# Shaping a nanobody against a VPA1267 family protein

The target is a VPA1267 family protein from Gammaproteobacteria, and the sequence used here may represent just one domain of it.

Target sequence: MANGQQRAQQNLEAFEVWQATQTDDDFKQIAFKGKLNRIEVAKGVGCGKSALNQNPTLRKALKALEDKLRDKGILPPLTESARNNTEPPRVSWRVFYL

The binder is a nanobody, a single antibody domain of 116 residues with variable loops (CDRs) on a conserved framework.

Starting binder: EVQLVESGGGLVQAGGSLRLSCAASGSISGAKKMGWYRQAPGKQRVVVASITSGGSTDYSNSVKGRFTISRDNAKNTVYLQMNSLKPEDTAVYYCWLNFDGVPIYWGQGTQVTVSS

Predicted complex (target, then binder):
Amino acid sequence: MANGQQRAQQNLEAFEVWQATQTDDDFKQIAFKGKLNRIEVAKGVGCGKSALNQNPTLRKALKALEDKLRDKGILPPLTESARNNTEPPRVSWRVFYL
Amino acid sequence: EVQLVESGGGLVQAGGSLRLSCAASGSISGAKKMGWYRQAPGKQRVVVASITSGGSTDYSNSVKGRFTISRDNAKNTVYLQMNSLKPEDTAVYYCWLNFDGVPIYWGQGTQVTVSS
């Protein structure tokens, strides 16, 4: 039975597996305004979009990934306009084969 | 659609070696990234090794220097050479392939048991 701490750890595990299996091109395809599209990240991880913001450990892990991608040149530097979060067009989700 | 079948698992004494194979039912030459993850009973899944189409490899800290990932496109096979095995390496090992633009393919798993 998963309590709140167990669920938070499960989401972090899912994030780390998702992150490790993505290519640089996968990250480029979901980039938006200097960040990764949160809808696409949540879909890939298998968690709710709100979990990406409300889970402090997951939020920190996602920020660390984005910073790493910027250092590699996969994501562009953040701008003031990126701070305002324009909602991206809806994209087709992909079913990860279990 | 590609099917993945892992083999090469088994029982081995600590300090020993195993070579895991992941046979794909189709060509792996188009795969952009591939690798292995493991899961022990009651433990979380951990990606232990990956290799890109450009040959760049990455390993978890727990296996660096002991495990080596490789691929043979002619045989449509991904390998994991596991040396200096420890009891904590005991897990089911799964391969995975990312072709980009389609869902990731996941294998069915092979058991590795390391006795002390």

Residues are numbered sequentially along each chain, not by an antibody scheme. The site on the target comprises a helical stretch from Q9 to T21, a short loop formed by Q22 and T23, and the acidic pair D25 and D26 in the following helix. All structures here are computed, and each effect comes from comparing predicted interfaces, not from measurement.

In the starting model, the binder's framework lies along the first stretch: Q44 and R45 meet target E13, with R45 forming a salt bridge, and V47 rests on target V17 and A20. Binder W96, I104 and W106 gather around target T21, while K33 and N98 supply hydrogen bonds near the loop.

Each mutant is made from the best design so far, called the template, and compared with it. Changes are always to the binder.

## The base of CDR3 and the edge of CDR1

W96→S yields a binder predicted to grip the target far less firmly than the template. The tryptophan, at the base of CDR3, lies against target T21, and with serine the model cannot place the binder reliably. Losing so much nonpolar surface may be more than this version of the interface can absorb.

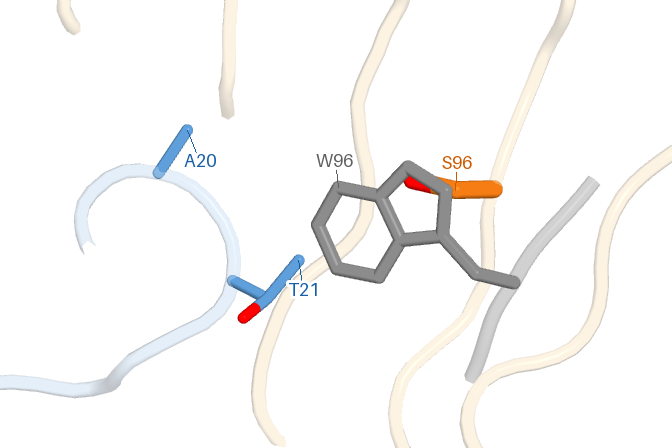
W96→S beside target A20 and T21, with the old side chain in gray, the new one in orange and target residues in blue. The close-ups each come from a single predicted structure, whose polar contacts are dashed; the description keeps to bonds found in a majority of the models.

K32→N is a large predicted regression. This CDR1 lysine only grazes target T23 and D25, yet the mutant has no dependable binding mode. Such light contacts explain little, although a positive charge may be useful near the target's acidic pair.

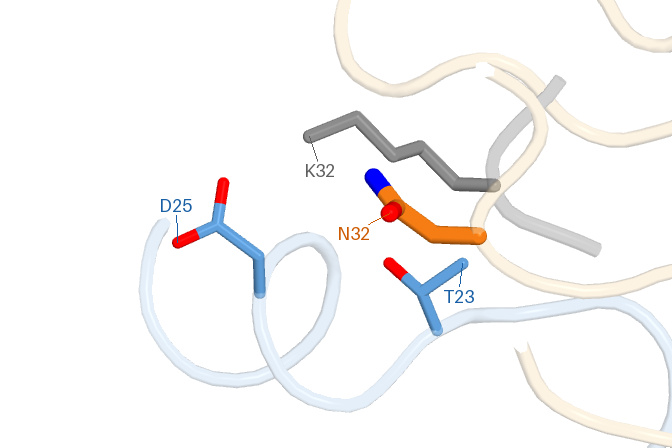
K32→N with target T23 and D25.

## CDR3 and the surface around target T21

The mutant P103→N/I104→F is classed as strongly affinity-reducing in the prediction. Binder P103 has no stable contact with the target, whereas I104 sits against target T21. No convincing complex emerges after the changes. The aromatic ring may fit poorly, or the loop may miss the rigidity of proline; the two effects cannot be separated.

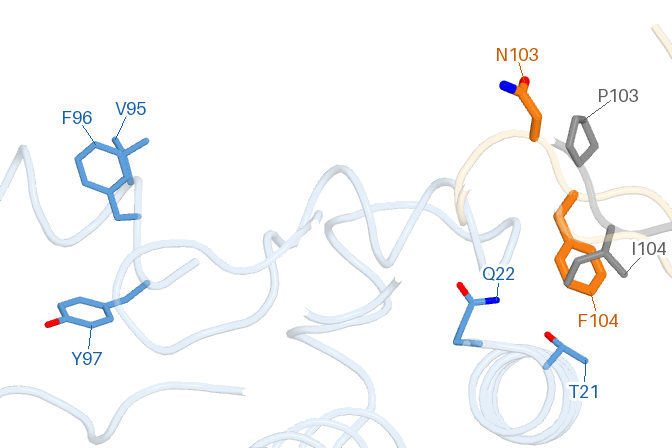
P103→N/I104→F near target T21 and Q22.

With N98→S/D100→S/G101→Y, the modelled grip is much weaker. In the template, binder N98 hydrogen-bonds to the backbone of target T21 and to D26, D100 lies near the like charges of target D25 and D26, and G101 makes no lasting contact. Removing an acid from beside other acids looks sensible, but the mutant's placement is uncertain, and no single change can be blamed.

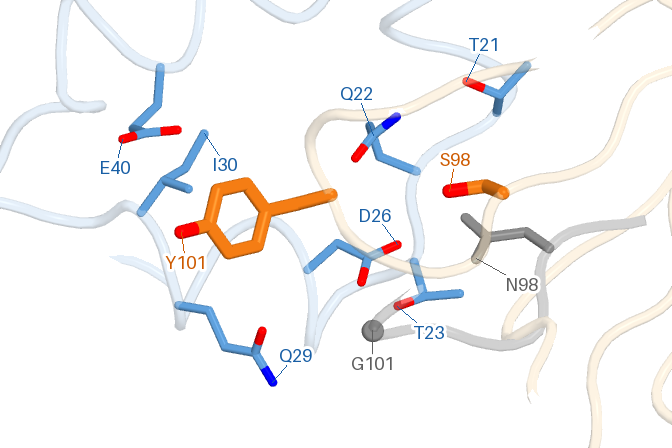
N98→S and G101→Y with target T21, T23, D26 and Q29.

V102→L/I104→P sets the predicted binding back a long way. Binder V102 has no regular partner on the target, so the only direct contact at stake is that of I104 with target T21. The model finds no trustworthy arrangement for the mutant, and the contacts do not reveal which change is responsible.

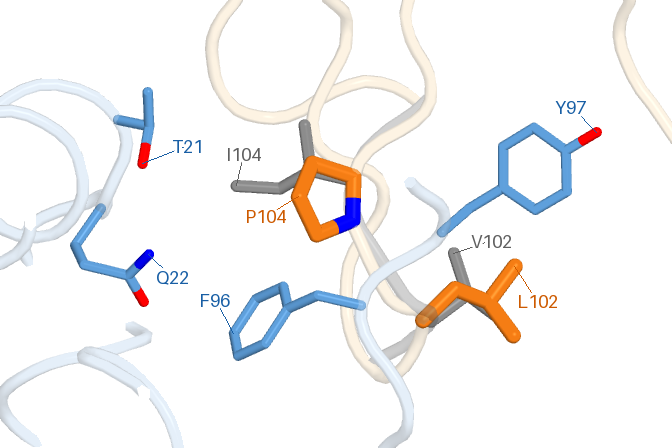
V102→L/I104→P laid onto the template's pose, near target T21 and Q22.

## CDR1 and CDR3 at the target's loop

The prediction classes K33→Y/D100→S/I104→P as strongly affinity-reducing. Binder K33, in CDR1, hydrogen-bonds to the backbone of target A20 and Q22 and leans on T23. A lysine's flexible, charged tip suits the carbonyl oxygens exposed at the end of a helix, and tyrosine would struggle to imitate it. This is only a possible cause, since CDR3 changes too and the mutant has no settled position.

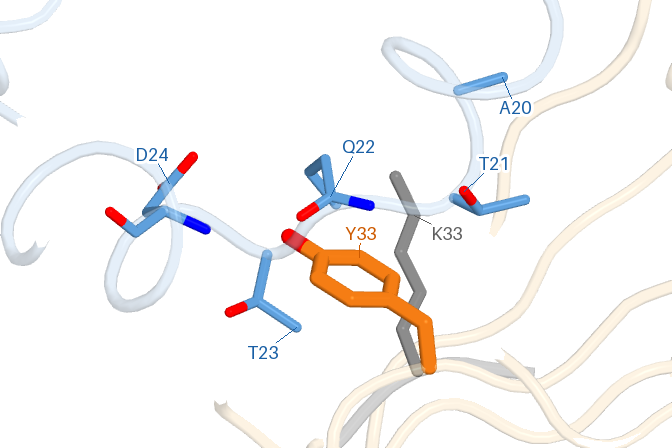
K33→Y laid onto the template's pose, with target A20, Q22 and T23.

K33→R/D100→P gives a binder expected to hold the target less firmly, a plain loss though a smaller one than those above. Arginine keeps the positive charge but offers a broader tip to the target backbone, while proline removes the acid near target D25 and D26 and constrains CDR3. The complex is again poorly defined, so keeping the charge at 33 is not sufficient in this pairing.

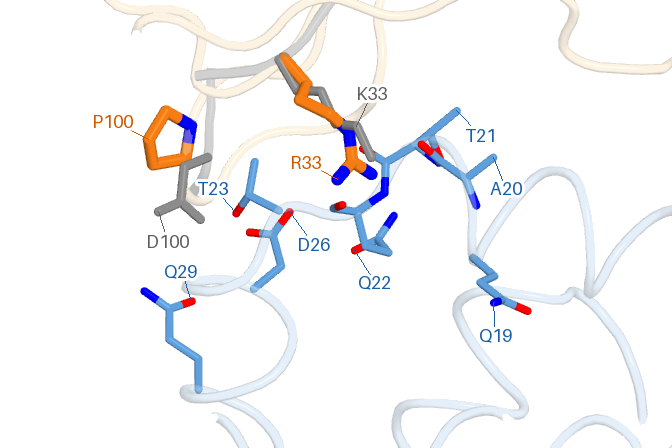
K33→R/D100→P laid onto the template's pose, beside target Q19 to T23 and D26.

For N98→I/P103→T, the computed result is a steep decline. Isoleucine has no side-chain groups to replace the hydrogen bonds from binder N98 to target T21 and D26, and threonine may loosen the loop at the noncontacting position 103. Either could account for the lack of a reliable binding mode.

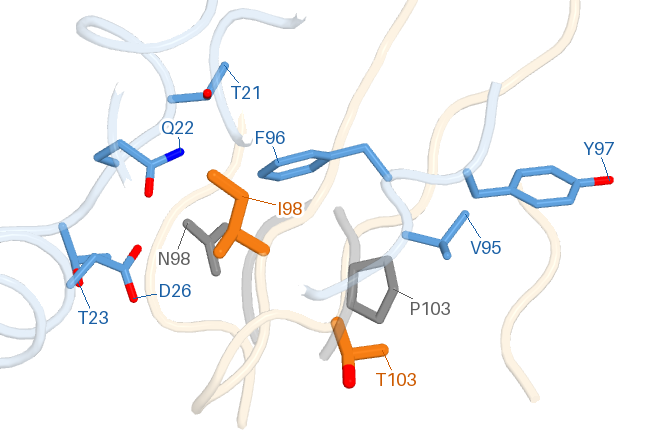
N98→I/P103→T laid onto the template's pose, near target T21, Q22, T23 and D26.

The mutant N98→S/G101→Y/I104→P is affinity-enhancing by prediction and becomes the template. Binder S98 keeps the hydrogen bond to the backbone of target T21 but gives up the one to D26. Y101 now reaches target D26 through a backbone hydrogen bond and lies against D25 and Q29, while P104 takes over the contact with T21. Elsewhere, binder K32 gains a salt bridge to target D25 and D100 settles against that same residue, although K33 loses its bond to the Q22 backbone.

All three changes have appeared in losing mutants, so the combination seems to matter. In particular, N98→S/G101→Y fares badly alongside D100→S, but well with D100 retained and proline at 104.

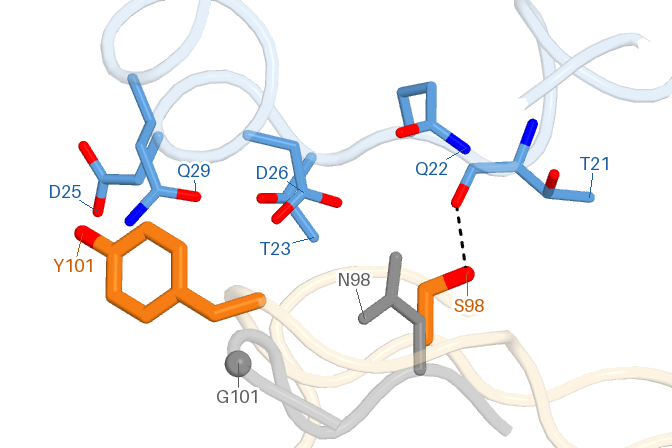
N98→S and G101→Y with target T21, D25, D26 and Q29.

## The framework face and the adjoining loops

On this template, W96→S yields a binder predicted to grip more firmly, and the change is carried forward. Serine only brushes target T21, but binder Y37, in the framework, now rests on target V17. Binder K33 regains its hydrogen bond to the backbone of target Q22 and adds one to that of Q19. The cost is that binder R45 loses its contacts with target E13, including the salt bridge.

The same change is very damaging in the starting design. A reasonable inference is that the remodelled CDR3 holds the target well enough to spare the tryptophan, whose removal lets the helix settle differently against the framework.

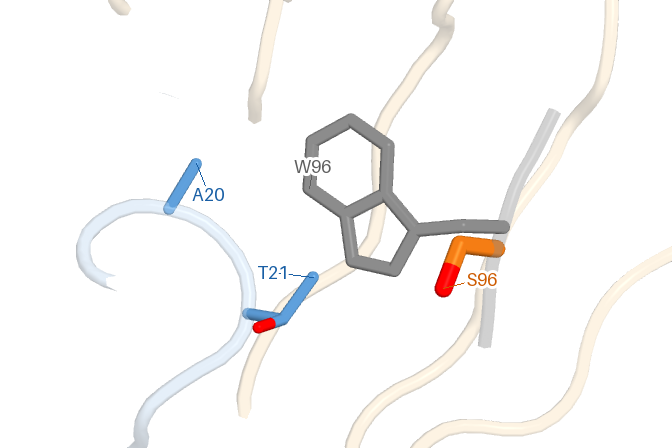
W96→S in the updated template, beside target A20 and T21.

K33→A/F99→N/P104→S is a severe regression in the model. Alanine cannot make the hydrogen bonds from binder K33 to the backbone of target Q19, A20 and Q22. F99 has only a marginal contact with target T23 and D26, while P104 covers T21. The mutant cannot be positioned with confidence; losing the lysine is a plausible cause, but so is losing the proline.

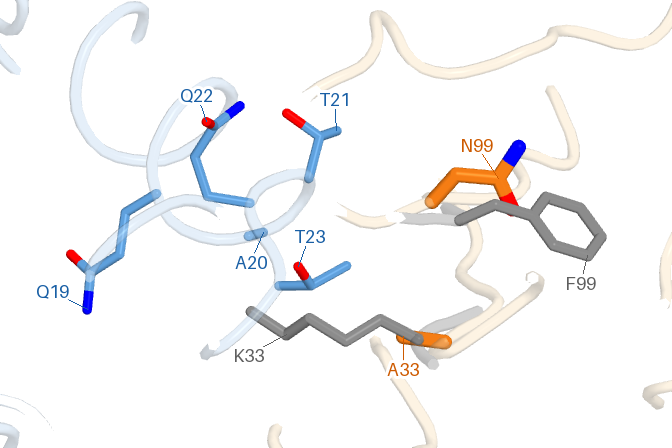
K33→A and F99→N laid onto the template's pose, with target Q19 to T23.

## CDR3 from target T21 to the acidic pair

S98→A/D100→N/Y101→R is predicted to be strongly affinity-reducing. Alanine removes the hydroxyl with which binder S98 can bond to the backbone of target T21. D100 by now hydrogen-bonds to target T23 as well as resting on D25, and Y101 lies on D25 and Q29. Neutralizing the aspartate and adding arginine ought to suit an acidic patch, yet no reliable complex forms. Charge complementarity evidently does not rescue this combination.

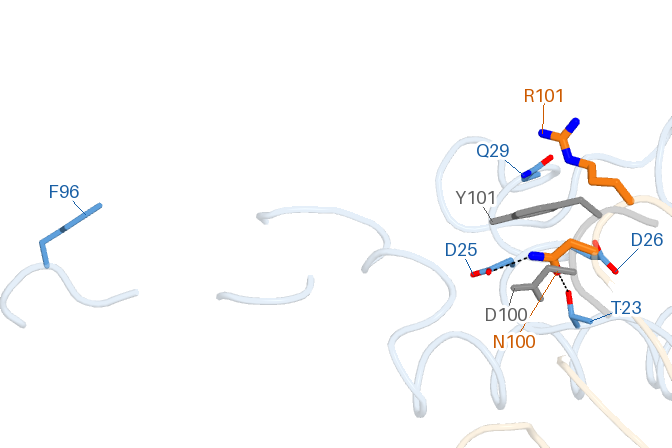
D100→N and Y101→R with target T23, D25, D26 and Q29.

S96→G/Y101→V produces a binder with a far weaker predicted hold and no well-defined placement. Binder S96 contributes little at target T21, while Y101 contacts target D25, D26 and Q29. Glycine could make the base of CDR3 too flexible, or the branched valine could disfavor the backbone shape that reaches D26.

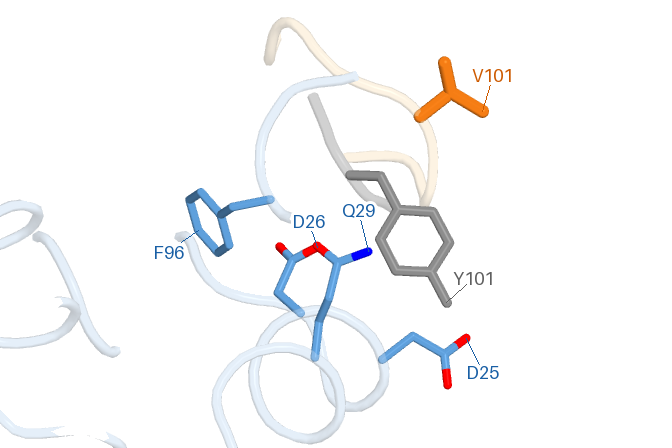
Y101→V laid onto the template's pose, near target D25, D26 and Q29.

M34→A/Y101→G is a predicted improvement and becomes the template. Position 34, in CDR1, has no steady contact with the target as either residue. Restoring glycine at 101 gives up the ring's contacts with target D25 and Q29, and binder K32 loses its salt bridge to D25, but the backbone hydrogen bond from 101 to target D26 survives. The tyrosine ring is therefore dispensable here. These contacts do not explain the gain, and neither change can be credited alone.

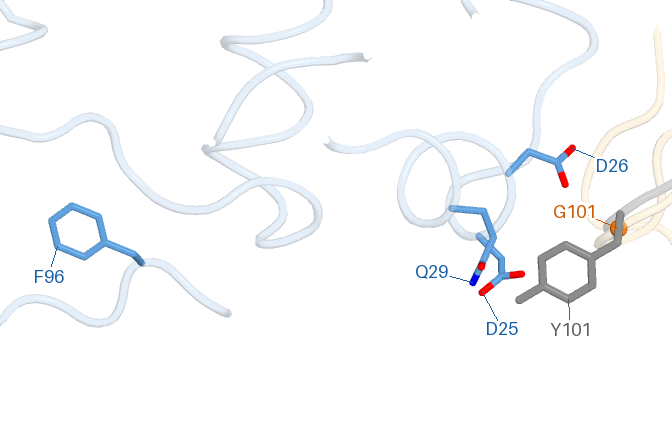
Y101→G with target D25, D26 and Q29.

The mutant P104→N is classed as strongly affinity-reducing by the model, which no longer finds a dependable complex. Binder P104 lies against target T21, and this single change shows that the position matters. Asparagine probably sacrifices both a compact nonpolar contact and proline's restraint on the loop.

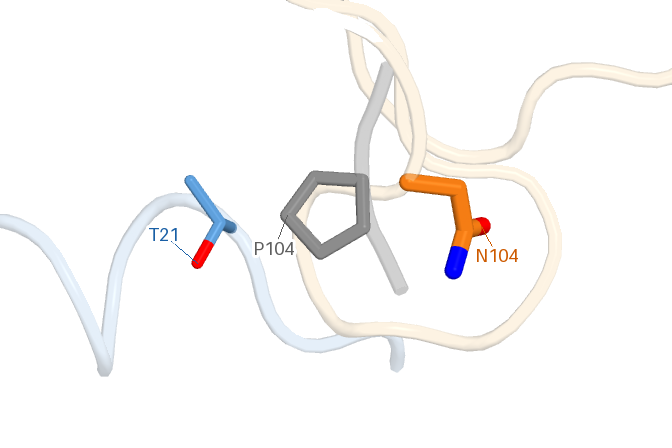
P104→N laid onto the template's pose, beside target T21.

Compared with the template, S98→P/F99→S/D100→G is expected to grip much less firmly. The changes remove the side chains that hydrogen-bond to target T21 (binder S98) and T23 (binder D100), along with the lightly touching F99. Proline and glycine also alter the shapes open to the backbone. The resulting placement is uncertain, and lost bonds and a distorted loop are both possible reasons.

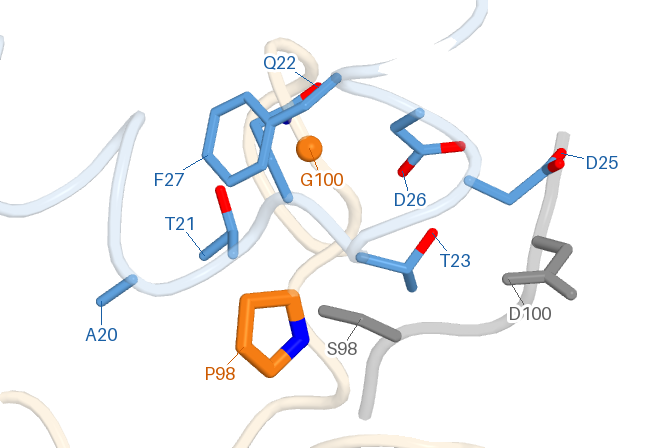
S98→P and D100→G laid onto the template's pose, with target T21, T23, D25 and D26.

## What the target wants from a binder

The best design overall differs from the start by M34→A/W96→S/N98→S/I104→P, with position 101 back at glycine. Its predicted binding is far better than that of the starting binder, and its interface is modelled with confidence.

Final binder: EVQLVESGGGLVQAGGSLRLSCAASGSISGAKKAGWYRQAPGKQRVVVASITSGGSTDYSNSVKGRFTISRDNAKNTVYLQMNSLKPEDTAVYYCSLSFDGVPPYWGQGTQVTVSS

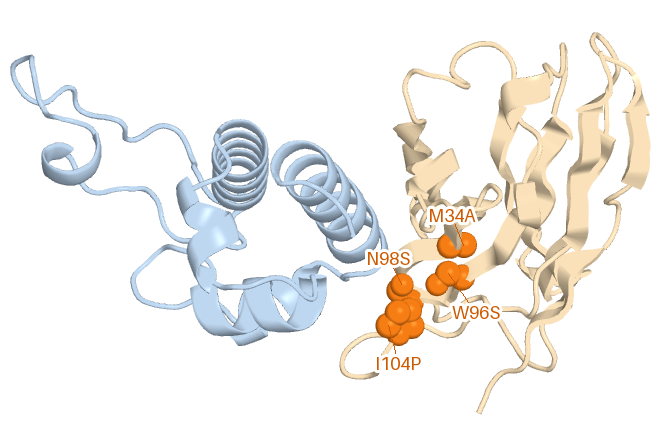
The final complex, with the target in pale blue, the binder in pale orange and side chains that differ from the start as orange spheres.

Along the target's helix, the predictions favor a largely nonpolar face. Binder Y37, V47 and W106 together cover target V17, A20 and T21, while binder Q44 hydrogen-bonds to target Q10 and E13 at the edge. These framework positions are never varied, so their role is inferred from the model's contacts alone.

Around target T21, the favored arrangement is a compact, nonpolar proline at binder 104 and a small hydrogen-bond donor, serine, at 98. Serine is also preferred to tryptophan at 96, but only with CDR3 remodelled. At the end of the helix, binder K33 bonds to the backbone of target Q19, A20 and Q22, and binder K32 rests on target T23.

At the acidic pair, the predictions favor a backbone hydrogen bond from binder 101 to target D26, for which glycine suffices. They also favor keeping binder D100, which bonds to target T23 despite the like charges nearby. Every mutant that replaces D100 or K33 fares worse, although neither is ever changed alone.

The clearest things to avoid are asparagine at 32 or 104, each harmful by itself in the template where it is tried. Removing the hydrogen-bonding side chain at 98 also looks risky, as does redesigning CDR3 on charge alone.